Designing a minibinder against a neomenthol dehydrogenase-like protein

A binder at this site had to satisfy two kinds of chemistry at once: a helical surface where greasy side chains lie among charged ones, and a neighbouring strand whose backbone offers hydrogen bonds. The target was a (+)-neomenthol dehydrogenase-like protein from Lythraceae, and the binder was an 85-residue miniprotein.

Target sequence: MAEASTILTAQRYAVVTGANKGVGFEICRLLYMKGVTVILTSRDEKKGLEAVCRLKEELSQQGSASLAGVGEVLFHQLEVTDSASIGSLVEFIESQYGKLDILVNNAGISGIVMDGNAFRRAVERAGGWVSLLTIYPLL

Starting binder: QHLSALEVFYILVEAMLRYLEREGVSPEILEKLRELVREAREKGENEFMITVSDGSQRVELGARLIESEDGRYALTNYGNRIYRN

In silico complex, binder last:
Amino acid sequence: MAEASTILTAQRYAVVTGANKGVGFEICRLLYMKGVTVILTSRDEKKGLEAVCRLKEELSQQGSASLAGVGEVLFHQLEVTDSASIGSLVEFIESQYGKLDILVNNAGISGIVMDGNAFRRAVERAGGWVSLLTIYPLL
Amino acid sequence: QHLSALEVFYILVEAMLRYLEREGVSPEILEKLRELVREAREKGENEFMITVSDGSQRVELGARLIESEDGRYALTNYGNRIYRN
């Protein structure tokens, strides 16, 4: 069964933007529980590091978290409208993993009223799809 | 760990629904949202913008999956929007 060994070694890597709280944080939790290695990103380094610590603590307290050690959760700073910030993340992913499988574009203004089209337009203005696709197509 | 792109897309959508519940969206709106999401999932939808209201709240739920030929993919959260009177 030569094909089984190839399948068993495939690790999946994900980036989640705006992930220090809210929907992004929950996405990181759910992906990690499925064995994905998750790069939790946020603009604010302190809040991002605190979020990673909080997620790991919550997962360890579940007692039967058999997924511990299958994947990882780690932090990397990312400002989605900043080319240098994007480049730093791309460099990290290339050096550490050599690929990226999943990109979750979740960054935005959370709250009662938020216009998703305004976020899309902001990404387009900052180098648009090309900047985000640079992260995405590297893998 | 054999997650398909569509499975991950609906993980994103579930996270969005949990956020809306935590933010106090009414049970009636949440039930309708979950019904519409279930219908979209059964049809294999990979993009939607769902709006539900009950006179005191209007809630929008939007997301999109973009899948490349080589199995990489991106998910876009348009946002969980709650409009209150």
């Amino acid at each position: 069964m030569a094909e089984a060994s190839t399948i068993l070694t495939a690790q999946r890597y994900a980036v989640v933007t705006g992930a220090n709280k809210g929907v992004g944080f929950e996405i990181c939790r759910l992906l990690y529980m499925k064995g994905v290695t998750v790069i939790l990103t946020s603009r604010d380094e302190k809040k991002g590091l605190e979020a990673v610590c909080r997620l790991k603590e919550e997962l360890s307290q579940q007692g039967s978290a058999s997924l511990a050690g299958v994947g990882e959760v780690l932090f990397h700073q990312l400002e989605v409208t900043d080319s240098a910030s994007i480049g730093s993340l791309v460099e990290f992913i290339e050096s550490q993993y050599g690929k990226l499988d999943i990109l979750v574009n979740n960054a935005g203004i959370s709250g009662i009223v938020m216009d998703g089209n305004a976020f899309r337009r902001a990404v387009e203005r900052a180098g648009g799809w090309v900047s985000l696709l640079t992260i995405y197509p590297l893998l | 760990q054999h997650l398909s792109a569509l499975e991950v897309f609906y993980i994103l959508v579930e996270a969005m629904l949990r956020y809306l519940e935590r933010e106090g969206v009414s049970p009636e709106i949440l039930e309708k949202l979950r019904e519409l999401v279930r219908e979209a999932r059964e049809k294999g939808e990979n993009e939607f913008m769902i709006t539900v209201s009950d006179g005191s709240q209007r809630v929008e739920l939007g997301a999109r999956l973009i899948e490349s030929e080589d199995g990489r993919y991106a998910l876009t959260n348009y946002g969980n929007r709650i409009y209150r009177n």

All structures and binding changes described here were computed, and none was checked by experiment.

At the start, the binder's first helix lay against target residues Gly22 to Lys34, while its third strand paired with the target backbone from Asp101 to Asn105. Each variant was made from the best design so far, the working design, and compared with it. Only mutations that improved the prediction were carried forward.

Ile66Asp, in the binder's second strand, left predicted binding about the same. Neither side chain had a steady partner on the target, although the binder shifted and its Arg72 came near the like charge of target Arg120.

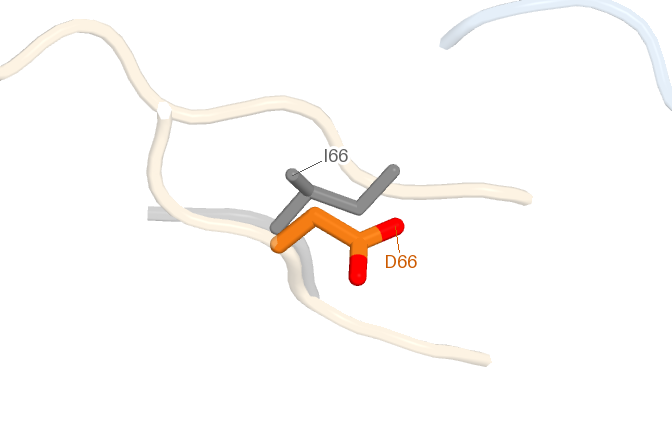
Ile66Asp, with the old binder overlaid on the new pose, the old side chain gray and the new one orange; target residues, blue in other close-ups, are too distant to appear. Here and below, any dashes link polar atoms that lie close in one sampled model; the text goes by what most predictions agree on, which may be fewer bonds.

Ile11Leu, in the first helix, was predicted to boost binding and was kept. Isoleucine had touched target Leu30 and Lys34, whereas leucine touched only Leu30, and as the binder moved, its Val8 lost target Ile102. Leucine generally suits a helix better, which may have helped, but the contacts alone did not explain the gain.

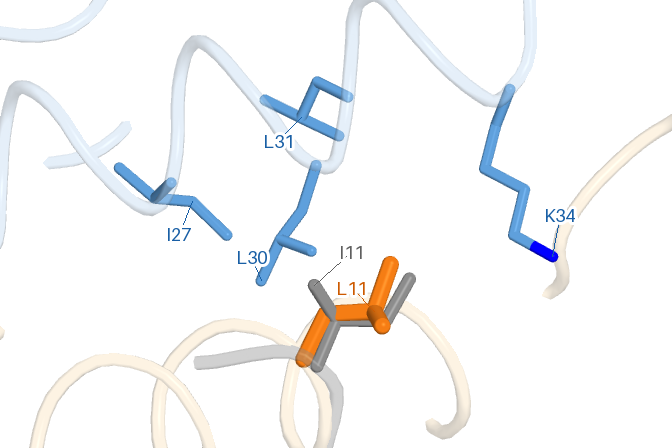
Ile11Leu beside target Ile27, Leu30, Leu31 and Lys34.

Glu60Ile made little difference to predicted binding. The glutamate, in the second strand, had rested against target Phe119, and isoleucine found no lasting contact, so that interaction appeared dispensable.

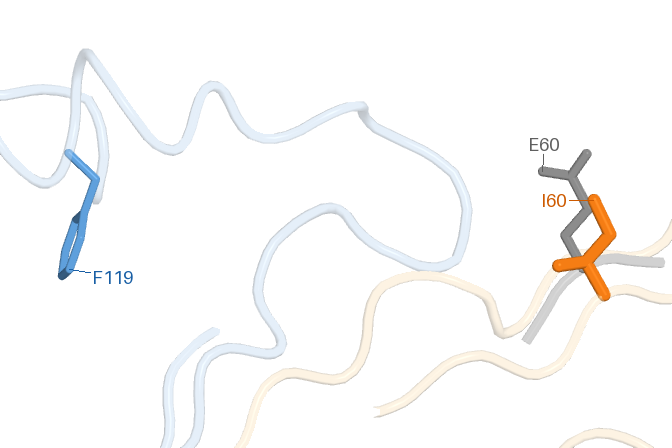
Glu60Ile with target Phe119.

Ala74Val, in the third strand, boosted predicted binding and joined the working design. Valine kept alanine's contact with target Leu103 and also reached Leu132. In the adjusted pose, binder Leu11 met target Lys34, while binder Arg72 and Tyr73 let go of target Tyr136. Valine's branched side chain favors strands and adds nonpolar surface, and either property could have helped.

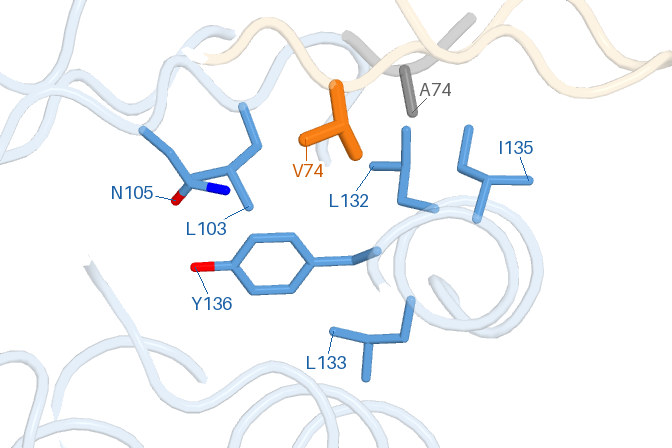
Ala74Val among target Leu103, Asn105, Leu132 and Tyr136.

Asn77Phe, farther along that strand, was predicted to diminish binding. The backbone bond to target Asn105 survived, but a hydrogen bond to Asn106 gave way to nonpolar contacts with target Ile27 and Val104. The binder's helix also resettled: its Leu12 gained target Ile27, but its Val8 and Ala15 lost their partners. The ring apparently did not repay the lost polar bond and the disturbed helix.

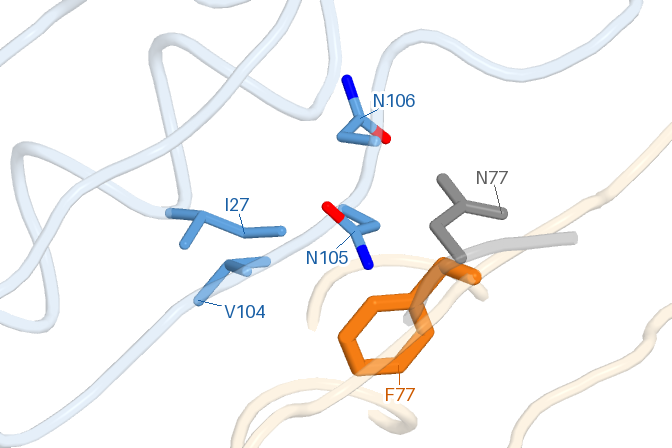
Asn77Phe in overlay, with target Ile27, Val104, Asn105 and Asn106.

Tyr78Pro sharply diminished predicted binding. Neither residue held a steady target contact, yet the binder moved, and its Val8, Arg72 and Val74 parted from target Leu31, Asp101 and Leu132, respectively. Proline restricts the backbone and probably distorted the third strand just beyond the paired segment.

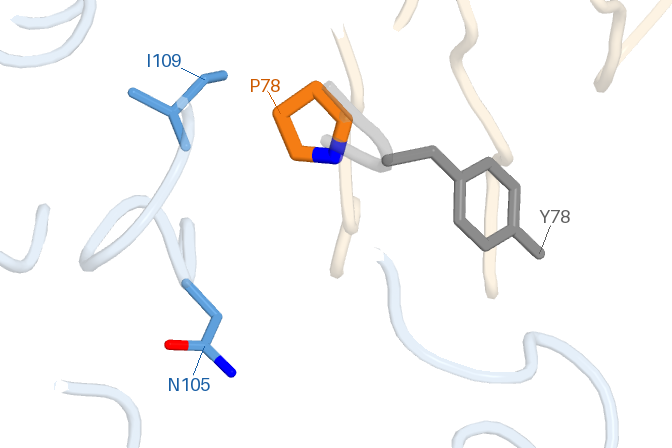
Tyr78Pro in overlay, near target Asn105 and Ile109.

With Glu67Arg, predicted binding was essentially unchanged. The binder adopted a different pose, but this second-strand position had no stable contact with the target under either charge.

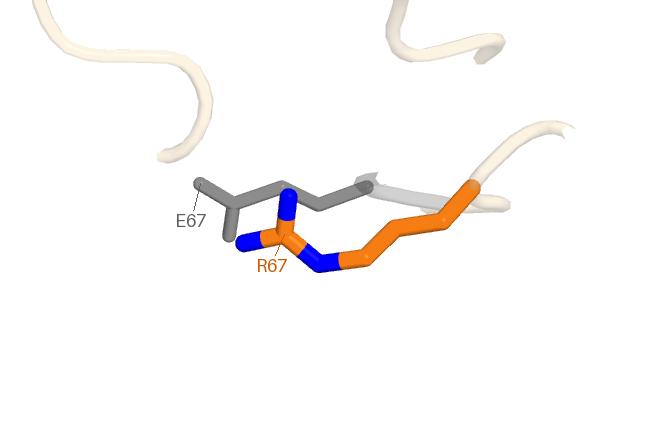
Glu67Arg in overlay, with no target residue near enough to draw.

Ile66Leu had no appreciable effect on predicted binding. Like isoleucine and aspartate, leucine found no steady partner here. Elsewhere, binder Arg22 formed a salt bridge with target Glu26 and binder Asn77 settled against target Asn106, without evident benefit.

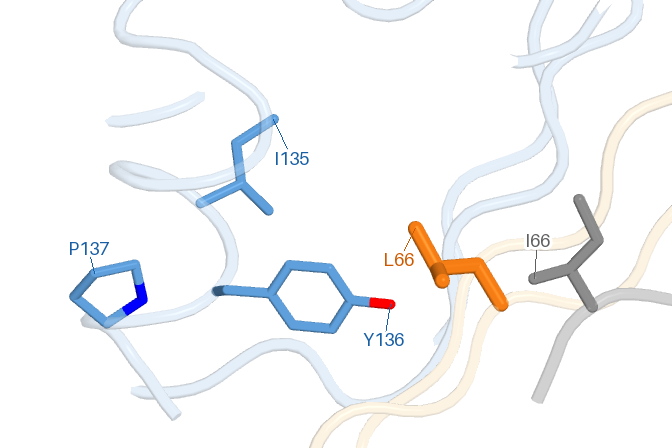
Ile66Leu with target Ile135, Tyr136 and Pro137.

Val8Asn, in the first helix, was expected to diminish binding. The binder shifted, but asparagine still touched target Leu31, as valine had. The likely cost was chemical, since an amide set against a leucine side chain gives up water without receiving hydrogen bonds in return.

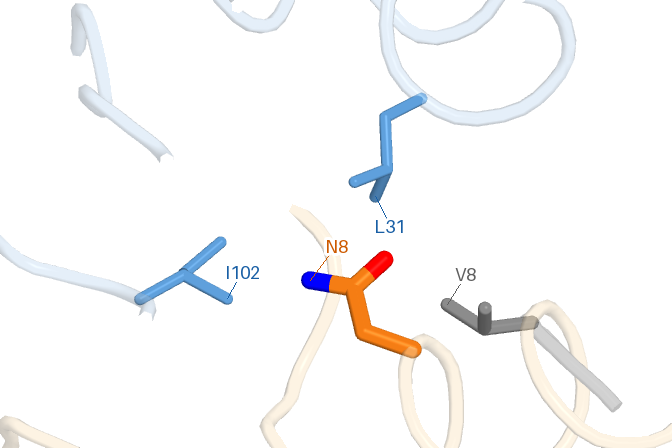
Val8Asn beside target Leu31 and Ile102.

Arg18Lys diminished binding in the prediction. Both versions of this helix residue lay against target Glu26 and formed a salt bridge with it, so the contacts offered no explanation. Arginine's broader charged group may engage the carboxylate with better geometry.

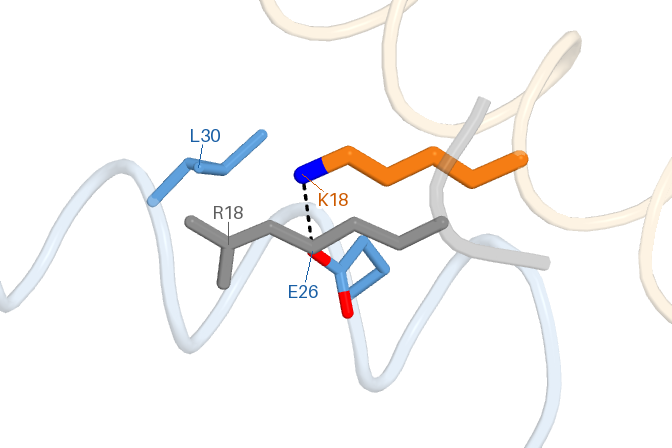
Arg18Lys with target Glu26 and Leu30.

Val8Leu was predicted to boost binding and became part of the working design. The side chain exchanged target Leu31 for Ile102, reaching from the binder's helix to the target's strand. As the pose adjusted, binder Tyr73 lost target Ile102 and binder Val74 lost target Leu132. A longer aliphatic side chain plausibly fitted this hydrophobic patch well enough to outweigh those losses.

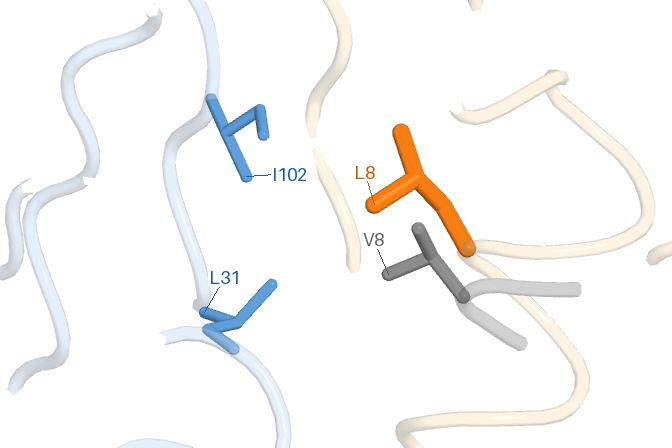
Val8Leu beside target Leu31 and Ile102.

Leu8Phe diminished predicted binding. The ring kept target Ile102 and added Leu31 and Val36, and binder Tyr73 regained target Ile102, so more contact did not mean a better design. Taken with valine and asparagine, this suggested that the position preferred a nonpolar side chain of leucine's size and flexibility.

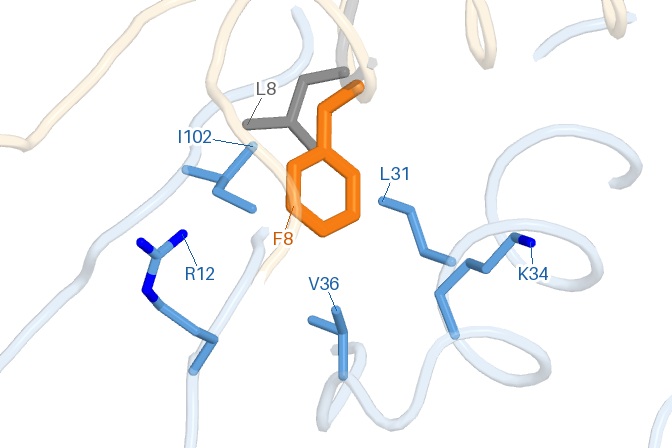
Leu8Phe in overlay, among target Arg12, Leu31, Lys34, Val36 and Ile102.

Arg72Asp, in the third strand, was predicted to diminish binding greatly. Arginine had lain against target Asp101, whereas aspartate formed a salt bridge with target Arg120 and touched Thr134. The rearrangement spread: binder Leu3 and Leu8 lost their contacts, and binder Arg18 left its salt bridge with target Glu26 and approached target Arg29. Repulsion from Asp101 may have driven the move, which a new bridge between binder Arg22 and target Glu58 did not offset.

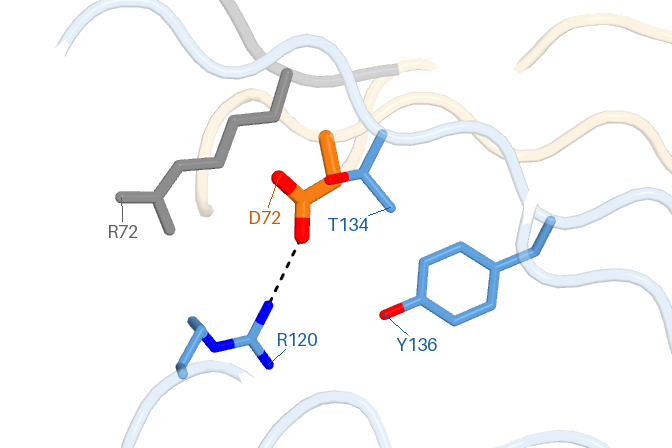
Arg72Asp in overlay, with target Arg120, Thr134 and Tyr136.

Arg72Lys kept predicted binding roughly level. Lysine stayed against target Asp101, formed a salt bridge with it and donated a hydrogen bond to the backbone of target Leu100, while binder Tyr78 gained target Phe119. Either positive residue seemed acceptable here, and the working design retained arginine.

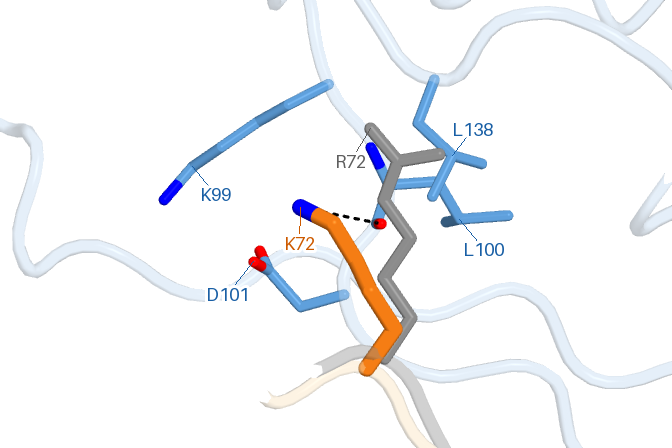
Arg72Lys in overlay, with target Lys99, Leu100, Asp101 and Leu138.

For Arg72Tyr, the prediction was diminished binding. Tyrosine still touched target Asp101 and spread onto Leu103, Phe119 and Trp129, but carried no charge. The series therefore pointed to electrostatics, with positive residues faring best, a neutral one worse and a negative one worst.

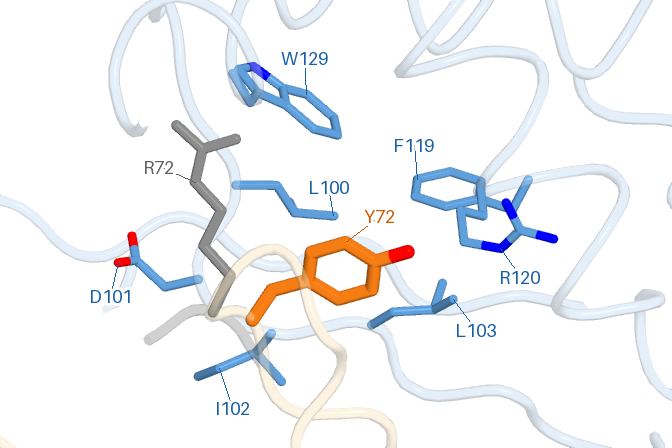
Arg72Tyr among target Asp101, Leu103, Phe119 and Trp129.

Tyr73Pro severely diminished predicted binding. Tyrosine's backbone had hydrogen-bonded to target Asp101 and Leu103, whereas proline, which has no amide hydrogen to donate, lost that pairing and only grazed target Leu132. Its binder neighbours Arg72 and Val74 lost contacts too, and the salt bridge from binder Arg18 to target Glu26 broke. The strand pairing seemed to help position the helix as well.

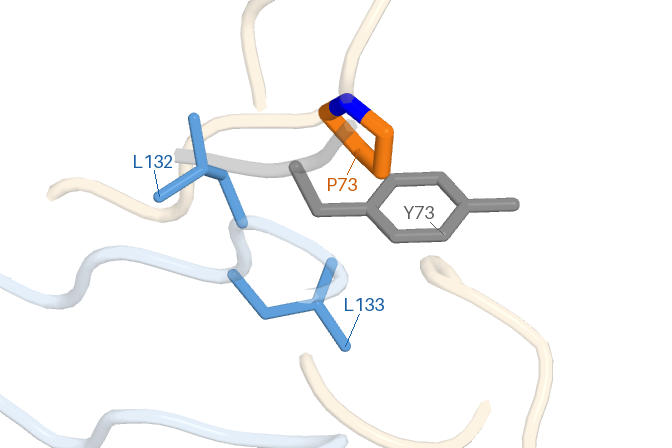
Tyr73Pro in overlay, near target Leu132 and Leu133.

Glu14Gln, in the first helix, was computed to diminish binding. The binder shifted, but both side chains leaned on target Leu30, leaving the result unexplained by contacts. The negative charge may have mattered at longer range.

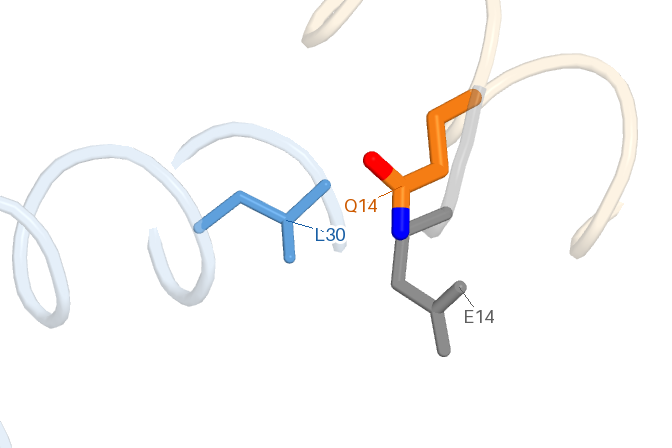
Glu14Gln beside target Leu30.

Tyr73Phe left predicted binding much as it was. Phenylalanine preserved the backbone bonds to target Asp101 and Leu103. Set beside the proline variant, this suggested that the backbone mattered here and the hydroxyl added little.

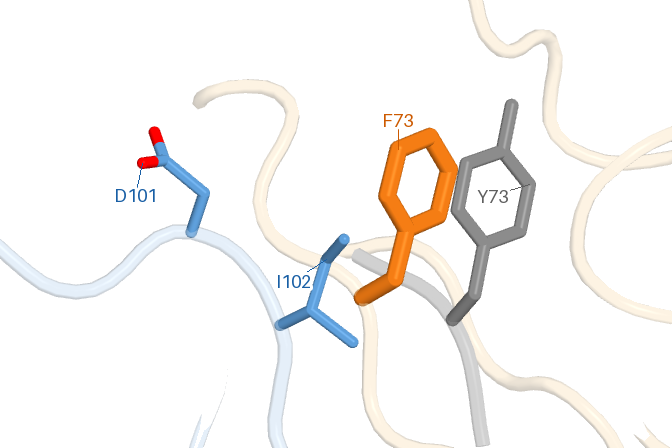
Tyr73Phe with target Asp101 and Ile102.

The best design overall was Val8Leu+Ile11Leu+Ala74Val. Together these mutations were predicted to boost binding greatly over the start, and the interface was modelled with confidence.

Final binder: QHLSALELFYLLVEAMLRYLEREGVSPEILEKLRELVREAREKGENEFMITVSDGSQRVELGARLIESEDGRYVLTNYGNRIYRN

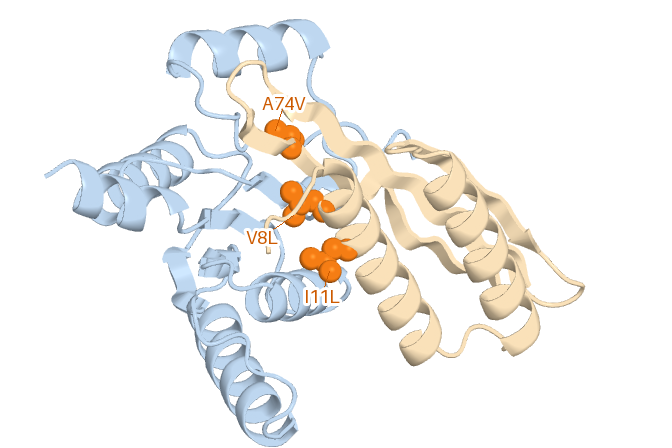
The final complex, with the target pale blue, the binder pale orange and the side chains changed by Val8Leu+Ile11Leu+Ala74Val as orange spheres.

For this target, the predictions favored an unbroken binder strand, with residues 73, 75 and 77 pairing their backbones with target Asp101, Leu103 and Asn105. Along it they preferred arginine or lysine at 72 beside target Asp101, valine at 74 against target Leu103, and asparagine at 77 to bond with target Asn106. Tyrosine and phenylalanine served about equally at 73.

On the binder's helix, they favored leucine at 8 against target Ile102, leucine at 11 against target Leu30 and Lys34, glutamate at 14, and arginine at 18 facing target Glu26. Binder Leu3, Leu12, Ala15, Tyr19, Arg22, Leu75 and Thr76 also lined the interface but were never varied, while positions 60, 66 and 67 tolerated the changes tried. The predictions argued against proline in the pairing strand, loss of positive charge at 72, a polar residue at 8, and aromatic bulk at 8 or 77, even where the ring touched more of the target.